Designing a minibinder against the HTH OST-type domain of MARF1

A surface that mixes hydrocarbon side chains with charged groups and exposed backbone poses a chemical problem: covering the nonpolar parts releases water favorably, but each polar group that loses its water needs a new partner. Our target, an HTH OST-type domain of bovine meiosis regulator and mRNA stability factor 1 (MARF1), presents such a surface.

Target sequence: SLKTFAPQVHSLLQTHEGTVPLLSFPDCYAAEFGELEIVQENRGGGVPLEHLITCVPGVNIATAQNGVKVVKWIHNKP

Starting binder, 87 residues: SLPRIMAQMEAIKKFKEYMKLYENGDEKALYEIAGEVLDVIEKMPDYATKYSWLKEAVEDGSQEMIVSVLNSTMNAFADEIAAAKNS

Computed backbone of the complex, before any changes:
């Protein structure tokens, strides 16, 4: 459920200084909240996890030139 | 496939139009475009989670979540369209 998932993603960003590497996200999430069920759906050829994470208000994915991606706040507060 | 890509392109165009109406105070426009996007992804198994989440957001009446899921869905459409152009 998005209503459950969104606050959990917000909490992860708050405890990880506003960024979590996308490759680490499933492990970081599982450590706090249990297994991430939508990762299993992506293994079945669904929409990539990054596009599910960006459904969360205020959260986006930054992509480096080499394809390294991080989950981050859309608007970093100074 | 081409028909899927064309449906995604049409959805993006309508999304931009309806979001202008929504931003000008037409709250009904948000629900109308959400419904159209639900119709587009309803038969796309790879969008099953986005379908469920958009439907949940609409049923809950959370406009913030509707906008967020719609923006994310349009970005996913755009990425797929771009990939199709490069293949």
């Amino acid at each position: 459920s998005l209503k459950t998932f969104a606050p959990q993603v917000h909490s992860l960003l708050q405890t990880h200084e506003g960024t979590v590497p996308l490759l680490s996200f499933p492990d970081c999430y599982a450590a706090e909240f249990g297994e991430l069920e939508i990762v299993q759906e992506n293994r079945g050829g669904g929409v990539p996890l990054e596009h599910l994470i960006t459904c969360v208000p205020g959260v986006n994915i930054a992509t480096a030139q080499n394809g390294v991606k991080v989950v981050k706040w859309i608007h970093n507060k100074p | 496939s081409l028909p899927r890509i064309m449906a995604q392109m049409e959805a993006i165009k309508k999304f931009k139009e309806y979001m202008k109406l929504y931003e000008n105070g037409d709250e009904k426009a948000l629900y109308e475009i959400a419904g159209e996007v639900l119709d587009v992804i309803e038969k796309m198994p790879d969008y099953a989670t986005k379908y469920s989440w958009l439907k949940e957001a609409v049923e809950d009446g959370s406009q913030e979540m509707i906008v967020s899921v719609l923006n994310s869905t349009m970005n996913a459409f755009a990425d797929e369209i771009a990939a199709a152009k490069n293949s």

Nobody has measured binding here; all structures and outcomes come from a prediction model.

The binder meets the target with helices 3 and 4. On helix 3, T49, K50, W53, E56 and D60 face a region that includes the target's N-terminal residues, I38, E41, H51, L52 and C55. On helix 4, E64, M65, S68, V69, S72 and A76 lie against target L2, K3, H51, T54, C55 and P57. Each design is made from, and compared with, the best so far, which we call the working design.

Design 1. Our calculations indicate that W53F strongly disfavors complex formation. Binder W53, on helix 3, rests against target L2, F5, I38, L52 and C55, a nonpolar cluster. With phenylalanine, the model finds no reliable placement for the binder. The smaller ring presumably covers too little of the cluster, at least with the starting neighbors around it.

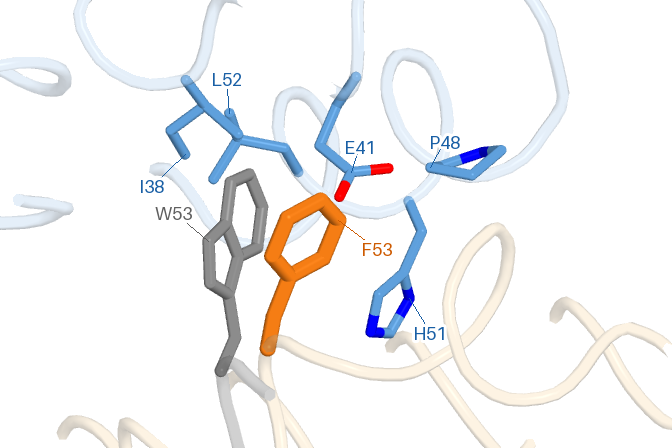
W53F with the old binder laid onto the new pose, showing the old side chain in gray, the new in orange, and target I38, E41, P48, H51 and L52 in blue. In every panel, a dashed line is a polar contact in that particular model; a bond that most other predictions lack is treated as absent in the text.

Design 2. If I had to sum up the prediction for V69M, it would be much worse. Binder V69, on helix 4, touches target C55, and the methionine version cannot be docked with confidence. Valine is short and branched, so a longer side chain may simply lack room here.

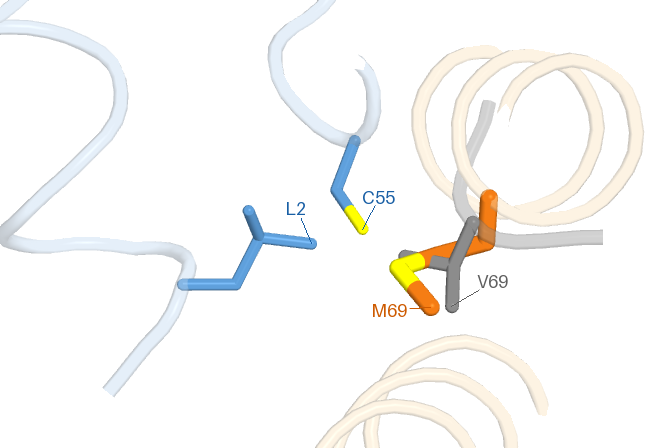
V69M beside target L2 and C55.

Design 3. For the binder carrying Y47M, predicted association is disfavored relative to the working design. Binder Y47 sits in the loop before helix 3 and only grazes target V47, yet its replacement leaves the binding mode uncertain. So faint a contact does not explain the loss.

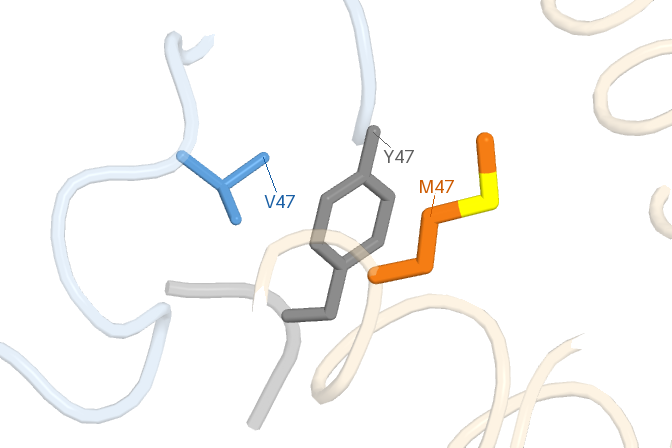
Binder mutation Y47M with target V47.

Design 4. The E56N variant is predicted to bind far worse. Binder E56, on helix 3, hydrogen-bonds to target S1 and to the backbone of L2 and K3; with asparagine, no dependable complex emerges. A carboxylate suits the start of a helix, where backbone NH groups lack partners. Asparagine, shorter and uncharged, probably cannot cap the target helix in the same way.

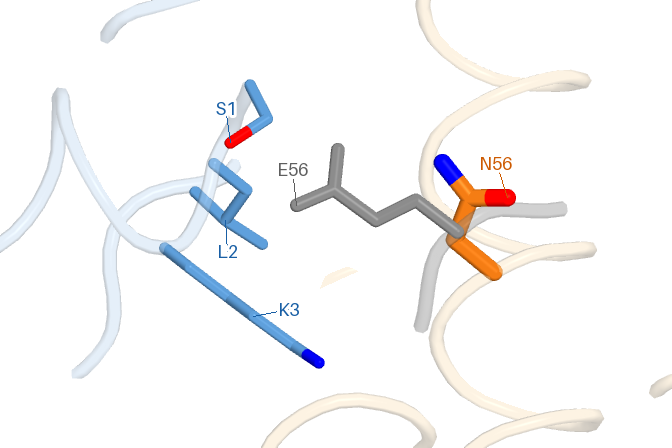
E56N with target S1, L2 and K3.

Design 5. Given A48Y, T49R and W53L together, the model expects greatly diminished binding. Before these helix 3 mutations, binder A48 brushes target E41, T49 hydrogen-bonds to that glutamate and touches target L52, and W53 covers the nonpolar cluster. Afterward there is no trustworthy pose. Losing tryptophan is a reasonable suspect, but we cannot separate that from the bulk added at 48 and 49.

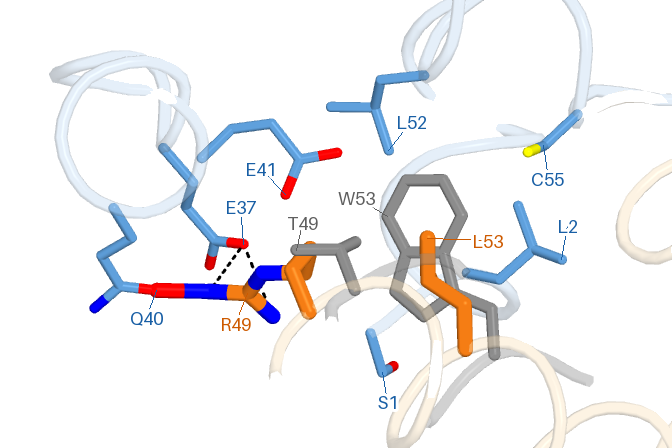
W53L and T49R among target residues including L2, E41, L52 and C55.

Design 6. Our calculations indicate that S68I is neutral toward complex formation. On helix 4, binder S68 hydrogen-bonds to the backbone of target C55 and touches P57. Isoleucine trades that bond for packing against both residues. Elsewhere the binder gains contacts with target G45, G46 and V47, while its E64 leaves target P57. These changes appear to cancel, and, as with any tie, we keep the working design.

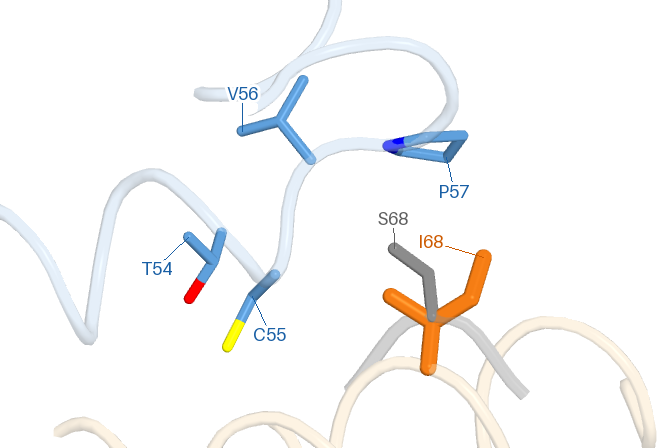
S68I with target T54, C55, V56 and P57.

Design 7. In a word, the prediction for T49H is neutral. Like threonine, histidine hydrogen-bonds to target E41 and lies against L52, although the backbone hydrogen bond gives way to packing on E41. New hydrogen bonds also appear elsewhere, to target K3 and T54. The two side chains seem to do much the same job.

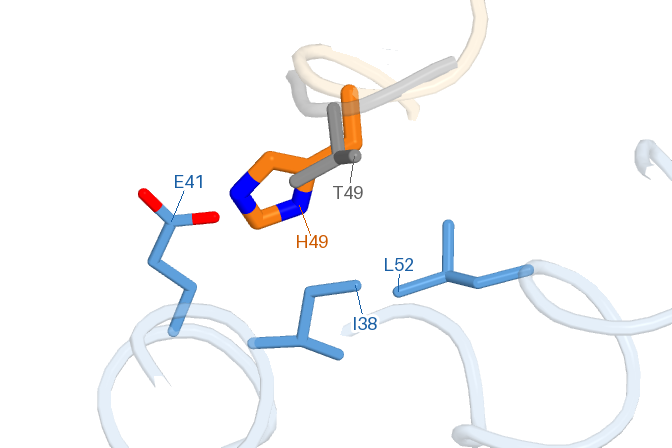
T49H with target I38, E41 and L52.

Design 8. For the binder carrying T49V, K50A and W53F, computed association is on par with the working design. V49 exchanges the bonds to target E41 for contact with I38, A50 nearly lets go of target H51, and F53 meets target S1, L2, L52 and C55. The binder shifts, bringing its Y47 and S72 into new contacts with target H51 and its S68 to the backbone of target V56. Compare design 1: phenylalanine is costly alone but tolerated here, perhaps because the altered neighbors let the binder resettle. Mutation effects need not add.

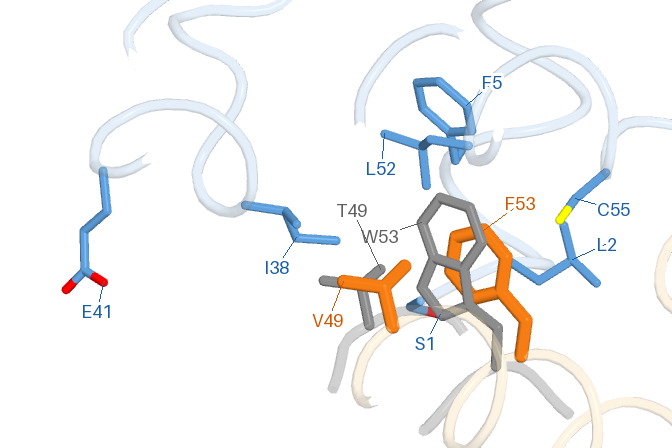
W53F and T49V among target residues including L2, F5, I38, L52 and C55.

Design 9. The D46T variant is predicted to bind about as well as the working design. Binder D46, in the loop before helix 3, skims target G45, G46 and V47. Threonine settles against target G46, and the binder makes further contacts with target V47 and T54. Notice that extra contacts do not guarantee a better prediction.

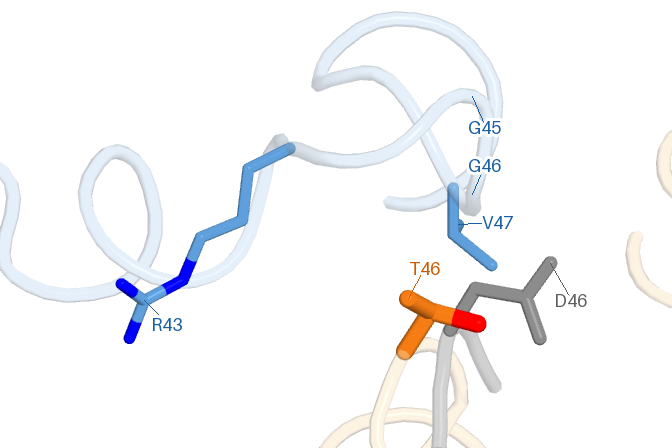
Binder mutation D46T with target R43, G45, G46 and V47.

Design 10. Given T49I, K50M and D79E, the model expects greatly improved binding, and this becomes the working design. I49 gives up the hydrogen bonds to target E41 and fits against I38, N42 and L52. M50 loses lysine's bond to the backbone of target H51 and lies along V47, H51 and L52. On helix 4, where D79 hardly reaches target H51, the longer E79 hydrogen-bonds to it, despite the like charge of target E50 nearby. Plausibly, I49 and M50 extend the nonpolar seal around binder W53, but this design alone cannot divide the credit.

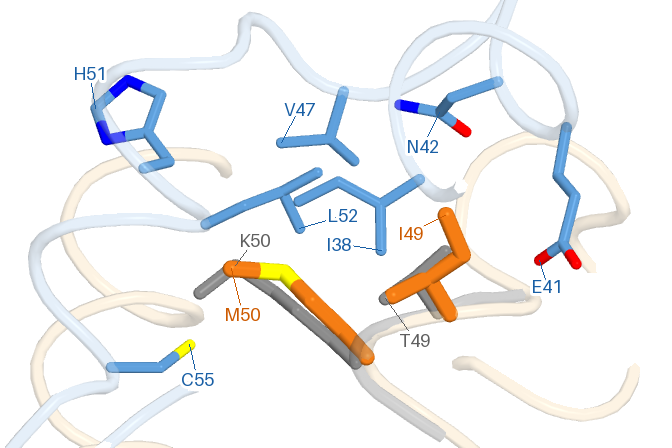
K50M and T49I among target residues including I38, N42, V47, H51 and L52.

Design 11. Our calculations indicate that S68W slightly favors complex formation, so we carry it forward. In the working design, serine touches target C55 and P57; tryptophan spreads across target V56, P57, G58 and I74. Its broad ring reaches surface that isoleucine misses in design 6, which may account for the small gain.

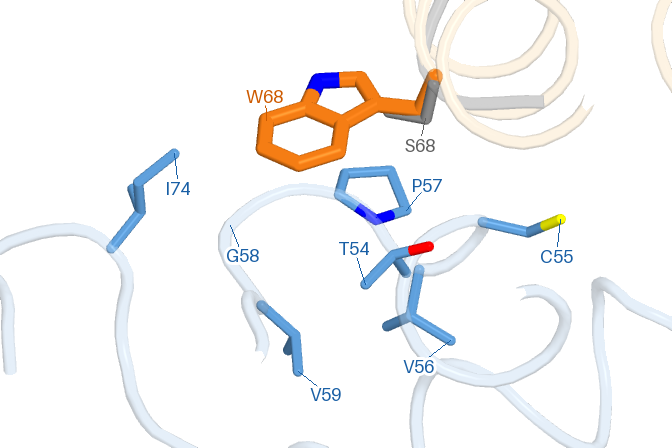
S68W among target residues including V56, P57, G58 and I74.

Design 12. If I had to sum up W53Q, the computed verdict would be far worse. Tryptophan still occupies the cluster of target L2, F5, I38, L52 and C55, and also touches S1. With glutamine, the model cannot settle on a binding mode. A polar amide is probably a poor match for that surface, even with binder I49 and M50 alongside.

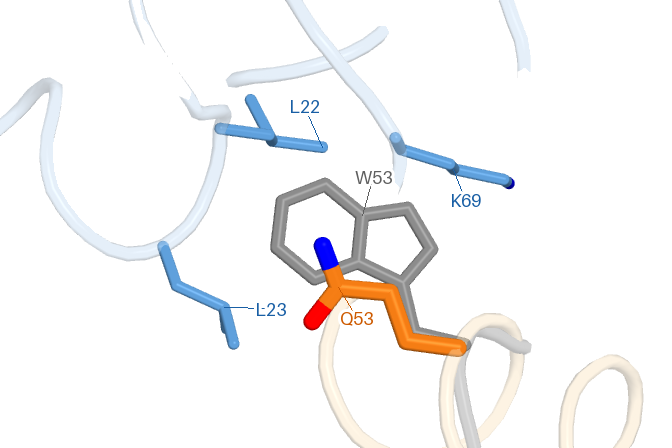
W53Q with the old binder laid onto the new pose, and target L22, L23 and K69.

Design 13. For the binder carrying D60W, modelled association is disfavored relative to the working design. Binder D60, on helix 3, forms a salt bridge with target K3. Tryptophan still touches the lysine but cannot pair with its charge. The likely lesson is that added bulk does not repay the lost ion pair.

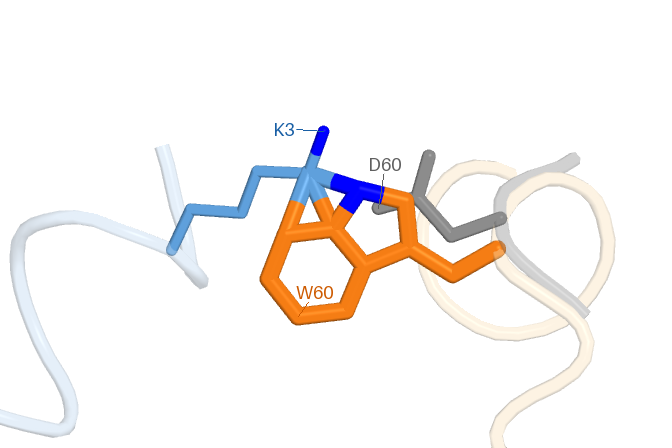
D60W beside target K3.

Design 14. The E64I variant is expected to bind about equally well. At this helix 4 position, glutamate and isoleucine both touch target P57; elsewhere, binder D60 loses its packing against target K3. The proline contact seems indifferent to which of these side chains supplies it, and E64 stays.

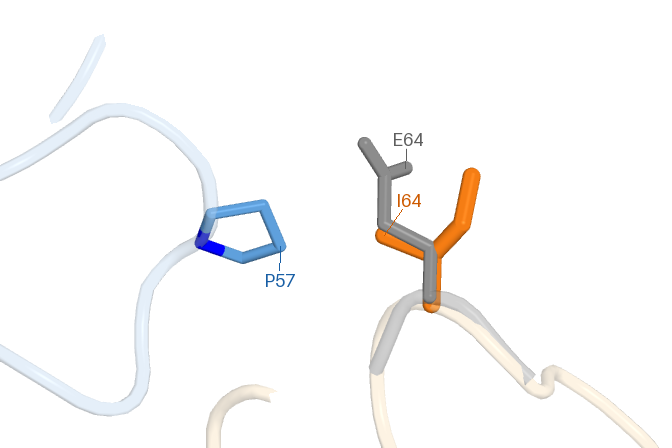
E64I beside target P57.

Design 15. Given I49T, W53Y and W68S, the model expects diminished binding. T49 hydrogen-bonds to target Q40 and keeps L52 but leaves I38. Y53 holds target S1, L2, F5 and C55 while losing I38 and L52. S68 retreats to target C55 and P57. Neighbors change too, with binder M50 moving from target H51 to C55. Thinner nonpolar coverage is a plausible cause, though we cannot blame any single mutation.

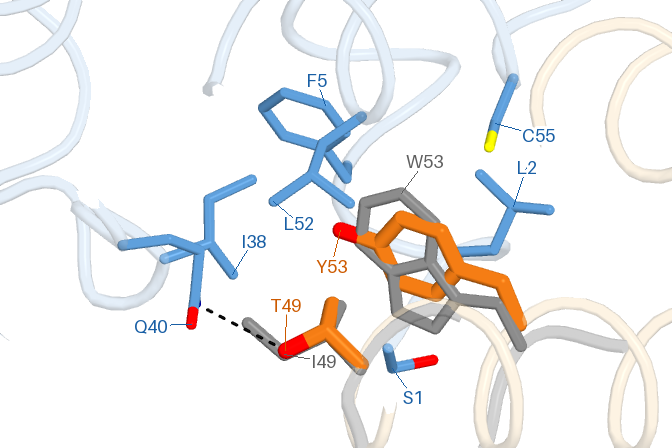
W53Y and I49T among target residues including L2, F5, I38, Q40 and L52.

Design 16. Our calculations indicate that E79D is neutral toward complex formation. Aspartate keeps the hydrogen bond to target H51 and stays near target E50, though it no longer packs against the histidine, and binder M50 loses target L52. This reversal isolates part of design 10, suggesting that the large gain comes mainly from T49I, K50M or both. The working design retains E79.

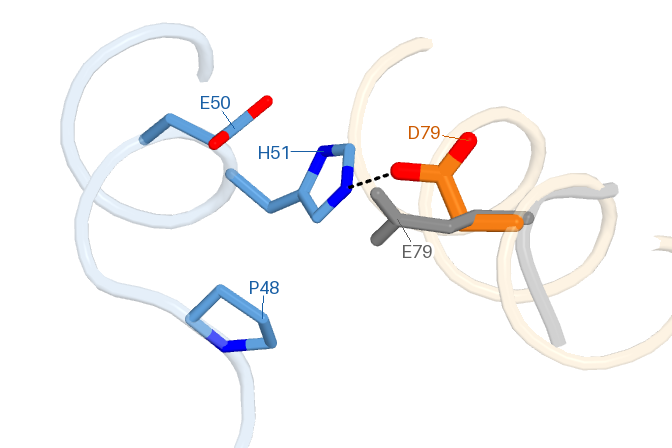
E79D with target P48, E50 and H51.

Design 17. In a word, the prediction for W68S, S72A and E79D together is neutral. S68 surrenders the broad tryptophan contact but hydrogen-bonds to the backbone of target C55. A72, on helix 4, loses serine's bonds to target H51 and T54 while still touching T54 and C55, and D79 keeps its bond to target H51. The S72 hydrogen bonds thus look dispensable in this setting, and the tie fits a small contribution from W68.

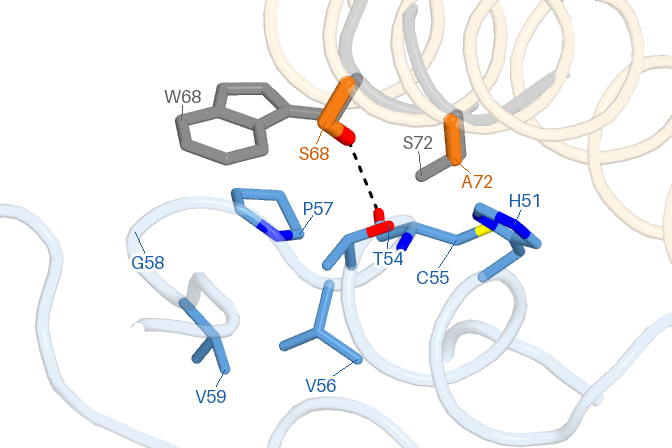
W68S and S72A among target residues including H51, T54, C55 and P57.

Design 18. For the binder carrying D46P, predicted association is slightly favored over the working design, and we keep the mutation. Both residues rest on target G46 and share a main-chain hydrogen bond with target V47, so the contacts do not explain the gain. Proline restricts the backbone and might hold the binder's loop in a suitable shape.

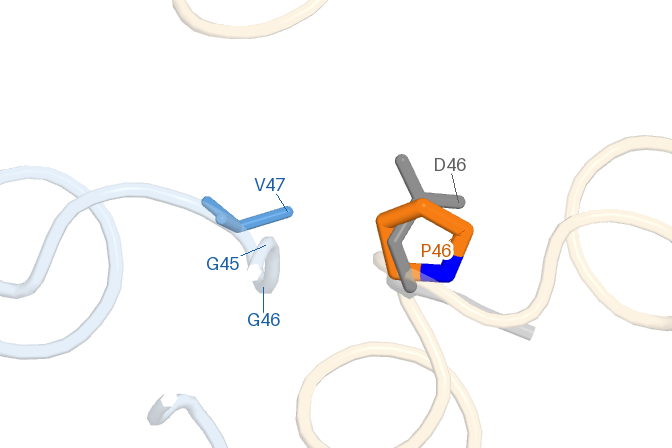
Binder mutation D46P with target G45, G46 and V47.

The best design overall is design 18, carrying D46P, T49I, K50M, S68W and D79E. It is predicted to bind far better than the start, and its interface is modelled with confidence.

Final sequence: SLPRIMAQMEAIKKFKEYMKLYENGDEKALYEIAGEVLDVIEKMPPYAIMYSWLKEAVEDGSQEMIVWVLNSTMNAFAEEIAAAKNS

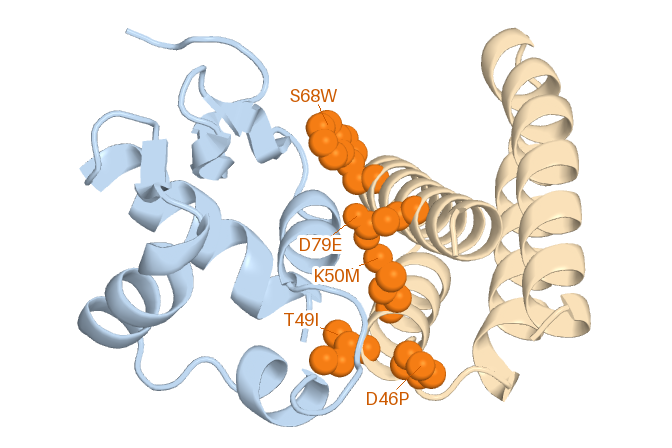
The whole final complex, with the target in pale blue, the binder in pale orange, and side chains that differ from the start as orange spheres.

What, then, does this target want? The predictions favor a nonpolar center on binder helix 3: tryptophan at 53 over target L2, F5, I38, L52 and C55, with isoleucine at 49 and methionine at 50, supported as a pair, extending the cover toward target V47 and H51. Beside it they favor acidic side chains, E56 for the target's N-terminal backbone and D60 for target K3. Helix 4 does best with compact valine at 69 against target C55. Tryptophan at 68 and proline at 46 are small refinements, while binder positions 64, 72 and 79 tolerate the alternatives tried.

The predictions argue against shrinking W53 or making it polar, with phenylalanine tolerated only alongside other mutations and a shifted pose. They also argue against removing the charge at binder 56 or 60, lengthening V69 to methionine, and exchanging Y47 for methionine, however light its contact appears.